Researcher: The target is RelE from Balneolaceae, the mRNA-degrading toxin of the RelBE toxin-antitoxin system. The binder is a nanobody, numbered sequentially along its chain.

Target sequence: MKIIYAISFKKDLSKINDRNTRQQIKRAIQKAKKVDDFKKITNIKSIKGEKNAFRLRAGDYRIGLYLHEDTLELVRVAHRKDIYRLFP

Starting nanobody: QVQLQESGGGLVQPGGSLRLSCAASGRTDGTYAMGWFRQAPGKGREFVASILSFNGKTDYTDSVKGRFTISRDNAKNTMYLQMNNLKPEDTATYYCARSDPAGGPGKEERYDHWGQGTQVTVSS

Predicted complex (target, then binder):
């Protein structure tokens, strides 16, 4: 899958300084990048009421993203307890 | 700050063609969509077409498919809507808009920058 990074995602990520957390986020992104079909992504969940919005799991963190055919637009990253009020 | 300016509206006979332009200024980076919306008198604003900044993928409302074509000129930071085979029901004020991030297509509430509109009138 192709990955693109929204400005909002880069801003969220810059505020996360914990090395283990940043590594978990990186691994989740790299895992999604390696598959050639969205249906093969296993650590992802759809968002009720949204056609193309998803949350990708990275440990205790979640990556809010939009799917555009073969491309994932990464929009937000936050702790699982915070992501619902931030994304979509 | 993003600013959008539409142009190219006018009066045209049924079956005619127009090309709308949307000149954008300000921020050009990021993952965004550009779109056209239209509003006829006494009606809500409706989605017409969109184009993604990062891959050029387009989307259209059903009533304009095959007649309208959205495109971009990245060098000029300008979006176009080529409207062919125009019908009286295409009469509306047309707005260009931008959503950053791109998000889901066709949802007016996700577009955060709007032009002022250009009038298209299709009449005999």
């Amino acid at each position: 899958m192709k990955i693109i990074y929204a400005i909002s995602f880069k801003k969220d990520l810059s505020k996360i300084n914990d090395r283990n957390t940043r590594q978990q986020i990186k691994r989740a992104i790299q895992k999604a990048k390696k598959v050639d079909d969205f249906k093969k992504i296993t650590n992802i969940k759809s968002i009720k009421g949204e056609k193309n919005a998803f949350r990708l799991r990275a440990g205790d963190y979640r990556i809010g993203l939009y799917l555009h055919e073969d491309t994932l637009e990464l929009v937000r990253v936050a702790h699982r307890k915070d992501i619902y009020r931030l994304f979509p | 700050q993003v600013q959008l300016q539409e142009s190219g509206g006018g009066l045209v006979q049924p079956g005619g063609s127009l090309r709308l332009s949307c000149a954008a200024s300000g921020r050009t980076d990021g993952t965004y969509a550009m779109g056209w919306f239209r509003q006829a008198p006494g009606k809500g604003r409706e989605f017409v077409a969109s184009i993604l900044s990062f891959n050029g993928k387009t989307d259209y409302t059903d009533s304009v498919k095959g007649r309208f074509t959205i495109s971009r000129d990245n060098a000029k930071n300008t979006m176009y809507l080529q409207m062919n085979n125009l019908k009286p029901e295409d009469t509306a004020t047309y707005y260009c808009a931008r959503s950053d991030p791109a998000g889901g297509p066709g949802k007016e509430e996700r577009y955060d920058h709007w032009g002022q509109g250009t009038q298209v009138t299709v009449s005999s």

Where does it sit?

Modeller: Against the target's strands carrying I4, H68, E73 and V75, and the helix beginning at I7, with all three CDR loops involved. Every structure and binding outcome here is a computer prediction, not a measurement.

Researcher: Would P101Y, in CDR3, make the binder better?

Modeller: Probably not; predicted binding is far worse. The proline rests against the target's V75, whereas the mutant has no reliable placement. Tyrosine is larger and frees the backbone, either of which might unsettle this loop. The starting design stays the current lead.

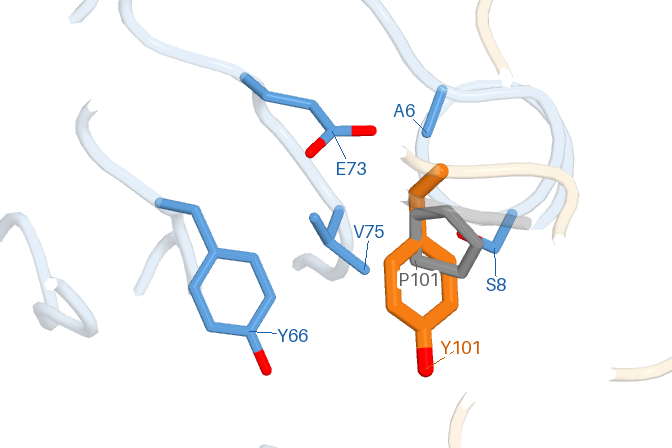
P101Y near target A6, S8, Y66, E73 and V75, with the old side chain gray, the new one orange and target residues blue. Throughout, dashed lines are the polar contacts of just the one model drawn; the text goes by what most predictions agree on, which may be fewer bonds.

Researcher: Give me a call on G103S, also in CDR3: keep, cut, or indifferent?

Modeller: Cut; modelled binding worsens sharply. The glycine's backbone hydrogen-bonds to the target's E73, and with serine no convincing complex forms. Glycine allows close approaches and backbone angles that other residues resist, which may matter here.

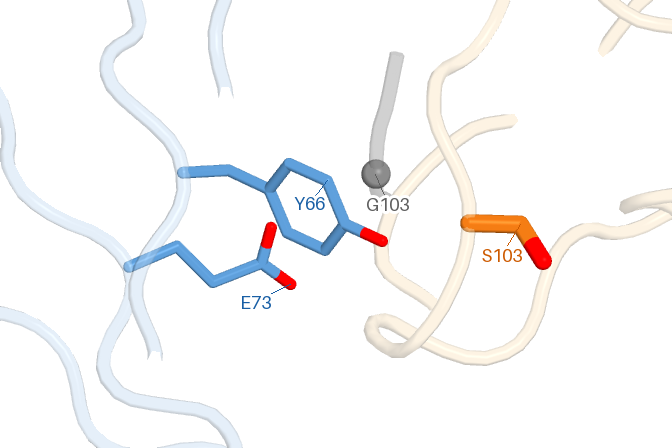
G103S laid onto the earlier design's pose, near target Y66 and E73.

Researcher: In the model, does F54R in CDR2 tighten or loosen the complex?

Modeller: It loosens the predicted complex greatly. Phenylalanine lies against the target's I4, H68 and T71, while the arginine mutant finds no dependable position. A flexible, charged side chain is probably a poor substitute for a nonpolar ring on that patch.

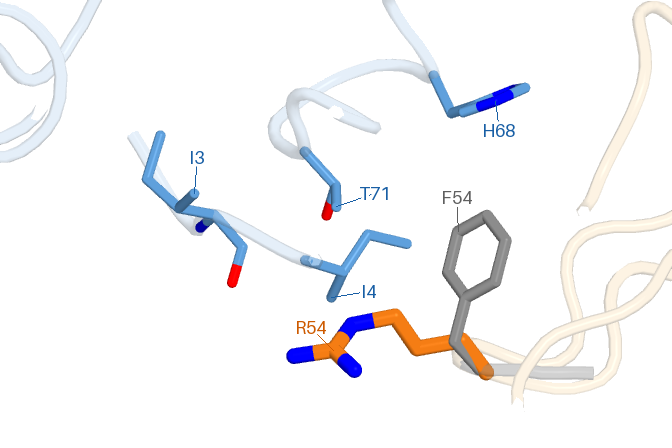
F54R laid onto the earlier design's pose, near target I3, I4, H68 and T71.

Researcher: Could you check whether G106P, in CDR3, gives the target a stronger partner?

Modeller: Yes, a far stronger one by prediction, and it becomes the current lead. Neither glycine nor proline makes lasting contact with the target here, but the binder's P101 gains contact with the target's Y66. Proline restricts the backbone, so I infer that it steadies CDR3 in a shape suited to the site.

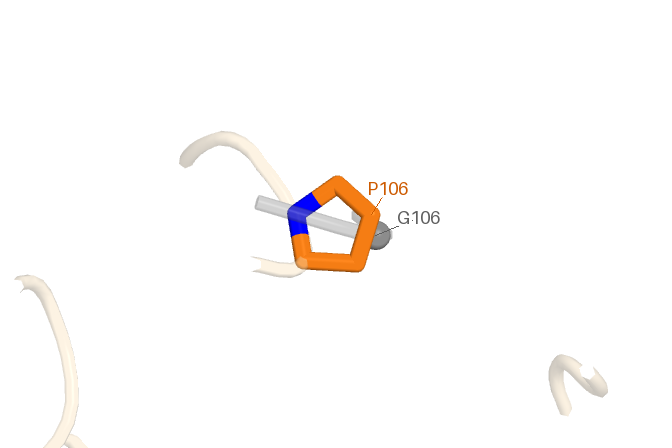
G106P, with no target residue close enough to draw.

Researcher: With G106P in place, would G103M improve things?

Modeller: Probably not; it looks much worse in the model. The glycine's backbone bond to the target's E73 gives way to an uncertain placement of the whole binder. Even a flexible side chain seems hard to accommodate.

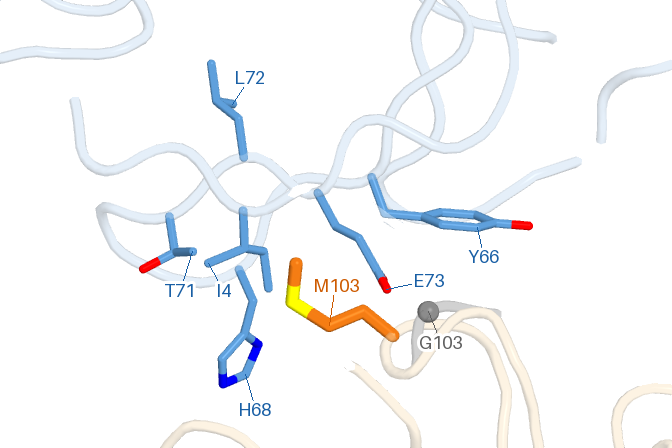
G103M near target I4, Y66, H68, T71, L72 and E73.

Researcher: And G103W: keep, cut, or indifferent?

Modeller: Cut; expected binding falls steeply. Tryptophan could in principle stack with the target's nearby Y66, but the mutant has no trustworthy pose. Its bulk probably prevents the backbone from approaching the target's E73 as glycine does.

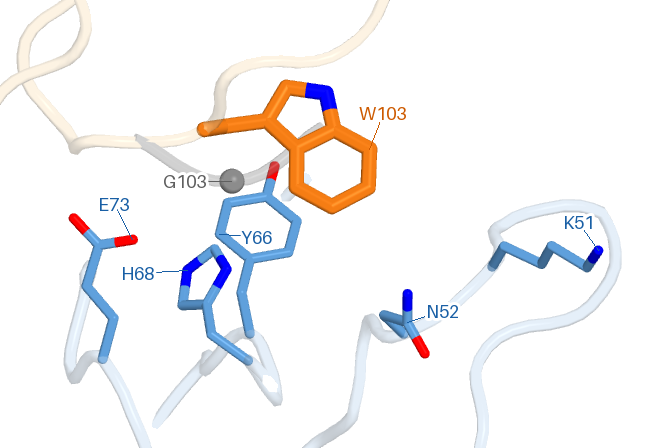
G103W near target K51, N52, Y66, H68 and E73.

Researcher: Does G103L tighten or loosen the complex?

Modeller: It loosens the modelled complex a great deal. Leucine is smaller than tryptophan, yet the model again cannot settle on an arrangement. Added hydrophobic surface apparently cannot replace the glycine's fit beside the target's E73.

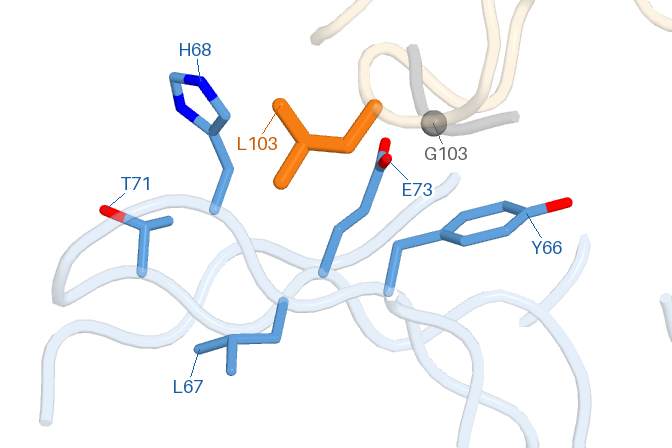
G103L near target Y66, L67, H68, T71 and E73.

Researcher: Does the neighbouring G104A make a stronger partner than the current lead?

Modeller: No, a much weaker one is predicted. Glycine and alanine both just graze the target's Y66. The binder's T31 even gains contact with target Y5, and its P101 with target E73, so the contacts don't explain the loss. The loop may need glycine's backbone freedom here too.

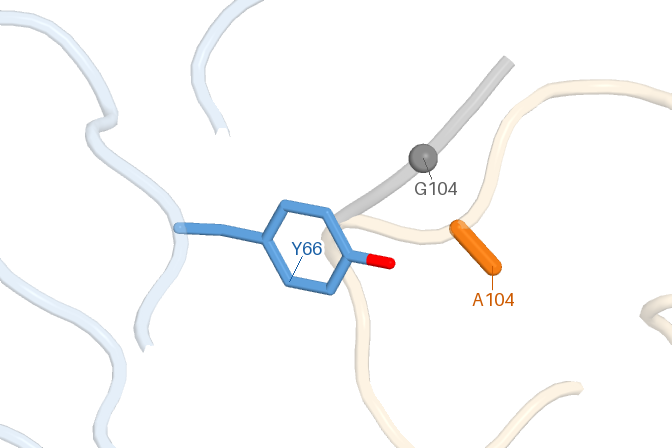
G104A near target Y66.

Researcher: Would K57P, in CDR2, make the binder better?

Modeller: Probably not; the prediction is far worse. Lysine forms a salt bridge with the target's E69, and the proline mutant cannot be placed with confidence. Proline removes both the charge and a backbone NH, so lost attraction and local distortion are both plausible causes.

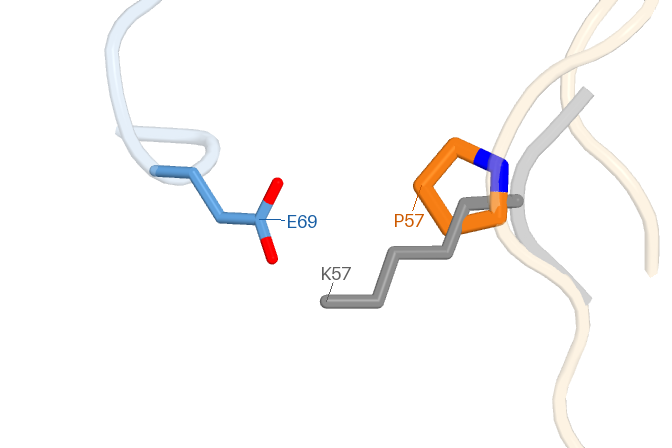
K57P laid onto the earlier design's pose, near target E69.

Researcher: What is your call on K57R?

Modeller: Indifferent; predicted binding is about flat. Arginine makes the same salt bridge to the target's E69, suggesting that either long, positive side chain serves. The current lead keeps lysine.

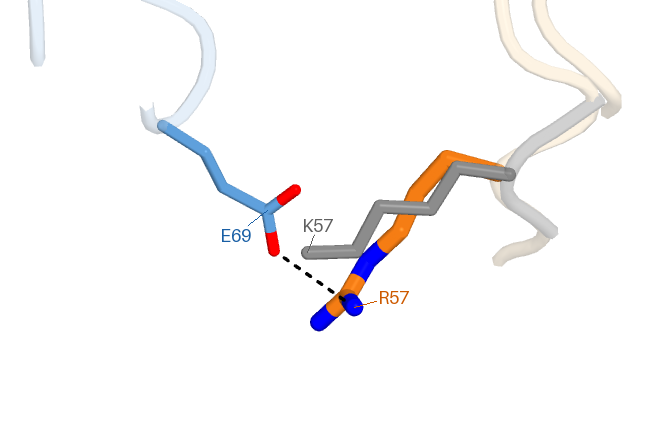
K57R near target E69.

Researcher: Back in CDR3, does G103H tighten or loosen the complex?

Modeller: It loosens the computed complex severely. Histidine could offer the target's E73 a side-chain hydrogen bond alongside the backbone one, but no credible pose emerges. Small, large, polar and nonpolar replacements all fare badly, which points to a need for glycine itself.

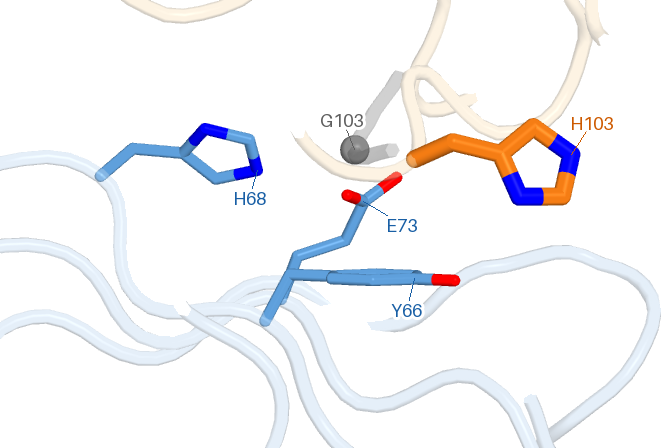
G103H near target Y66, H68 and E73.

Researcher: Could you check whether F54Y gives the target a stronger partner?

Modeller: No, a far weaker one in the model. Tyrosine touches the same target residues as phenylalanine, I4, H68 and T71, so the contacts offer no explanation. Its hydroxyl may be costly to bury, which would fit arginine's poor showing: this patch seems to dislike polar groups.

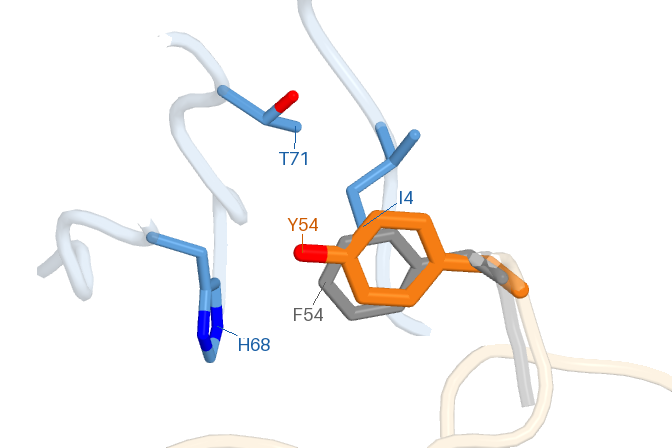
F54Y near target I4, H68 and T71.

Researcher: Would T31K, in CDR1, be an improvement?

Modeller: Probably not; modelled binding is much worse. Threonine nestles against the target's I4, A6 and E73 and hydrogen-bonds to E73. Lysine keeps only the I4 contact, despite its opposite charge to that glutamate. The binder's R27 loses target I7, and its P101 loses target Y66. The binder's L52 and D100 gain contact with target H68 and I7 respectively, but D100 also comes close to the like-charged E73. Lysine is probably too long for this spot and shifts the interface.

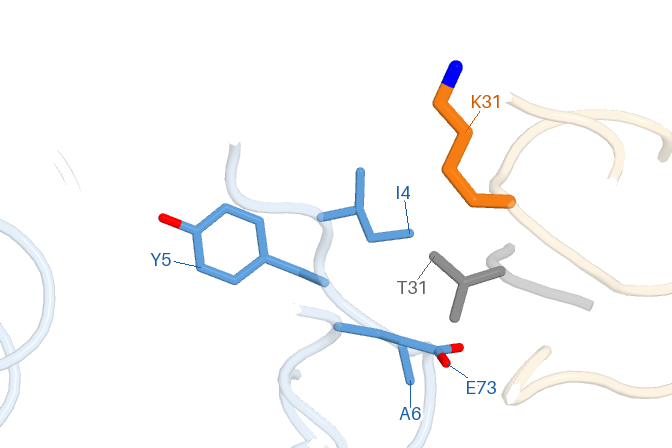
T31K near target I4, Y5, A6 and E73.

Researcher: Now P101Y on the current lead, which carries G106P: keep, cut, or indifferent?

Modeller: Keep; predicted binding improves, making this the current lead. Tyrosine touches the target's Y66 and V75, as proline does, while CDR1 rearranges. The binder's D29 now meets the target's K10 in a salt bridge, and its T31 gains a backbone-to-backbone hydrogen bond with target Y5. In exchange, T31 loses packing against target A6 and E73, and the binder's R27 leaves target I7.

The same substitution is very damaging in the starting design, and the only difference is G106P. Perhaps the proline at 106 supplies enough rigidity for the loop to give up the one at 101 and present a larger ring.

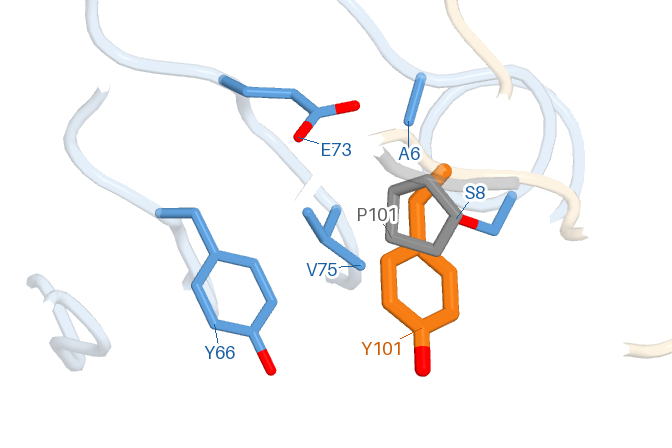
P101Y near target A6, S8, Y66, E73 and V75.

Researcher: Does D29S, in CDR1, tighten or loosen that complex?

Modeller: Neither; the modelled complex is about as strong. Serine replaces the packing and salt bridge at the target's K10 with a hydrogen bond, so the charge seems dispensable. Aspartate stays.

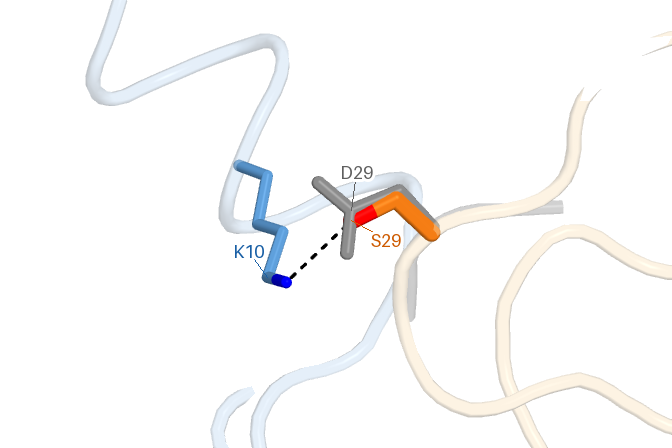
D29S near target K10.

Researcher: Does D29E give the target a stronger partner?

Modeller: No, a roughly equivalent one by prediction. The longer glutamate loses the salt bridge and only brushes the target's I7 and K10. That again suggests the pairing contributes little, and the current lead stands.

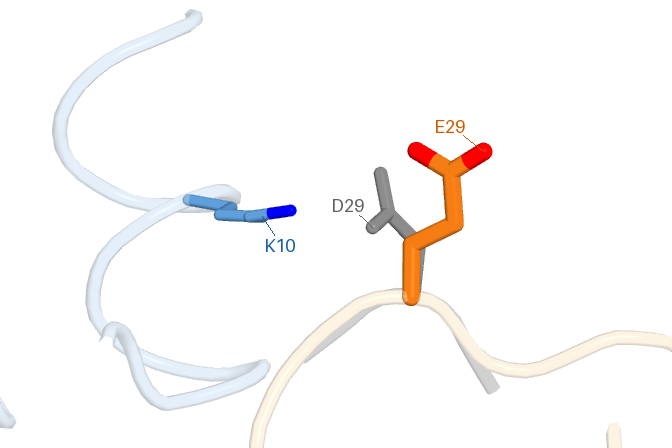
D29E near target K10.

Researcher: Would R27K, also in CDR1, make the binder better?

Modeller: Probably not; it looks unchanged in the model. Neither side chain holds a contact with the target in this background, so swapping one positive residue for another presumably matters little. Arginine stays.

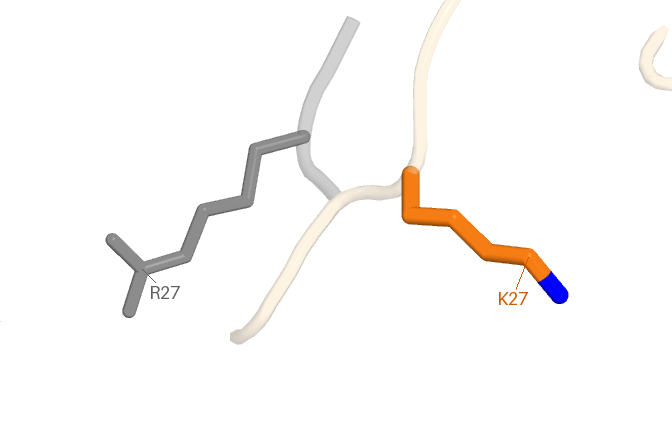
R27K, with no target residue close enough to draw.

Researcher: Which design is best overall?

Modeller: The one carrying G106P and P101Y, predicted to bind far better than the start, with a confidently modelled interface.

Its sequence is: QVQLQESGGGLVQPGGSLRLSCAASGRTDGTYAMGWFRQAPGKGREFVASILSFNGKTDYTDSVKGRFTISRDNAKNTMYLQMNNLKPEDTATYYCARSDYAGGPPKEERYDHWGQGTQVTVSS

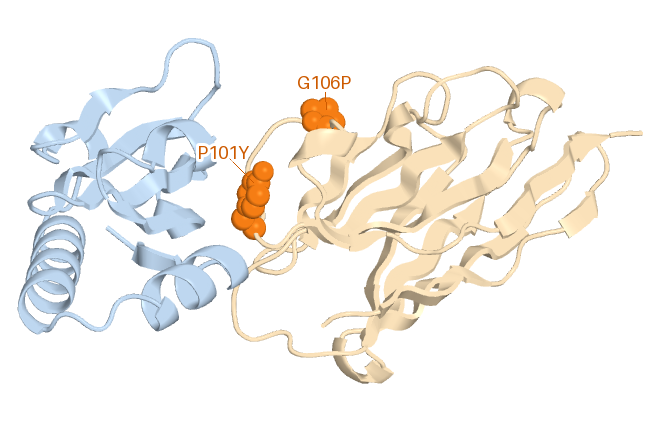
The final complex, with the target pale blue, the binder pale orange and side chains that differ from the start as orange spheres.

Researcher: What does this target want from a binder?

Modeller: The predictions favor a close fit rich in backbone hydrogen bonds. In CDR3, the binder's A102 and G103 use their backbones to hold the target's E73. The binder's D100 bonds to the backbone of target I7 and S8 and forms a salt bridge with target K11, though no mutant tests it or A102. Glycine is preferred at 103 and 104, proline at 106 and, with that proline present, tyrosine at 101 against the target's Y66 and V75.

In CDR1, they favor a short, hydrogen-bonding threonine at 31, which links to the target's backbone from Y5 to I7 and to E73. In CDR2, they favor nonpolar phenylalanine at 54 against target I4 and H68. Lysine or arginine suits 57, although its salt bridge to target E69 is not among the final contacts. Binder positions 27 and 29 tolerate the substitutions tried.

The model argues against side chains at 103 or 104, polar groups at 54, lysine at 31, proline at 57, and tyrosine at 101 without proline at 106.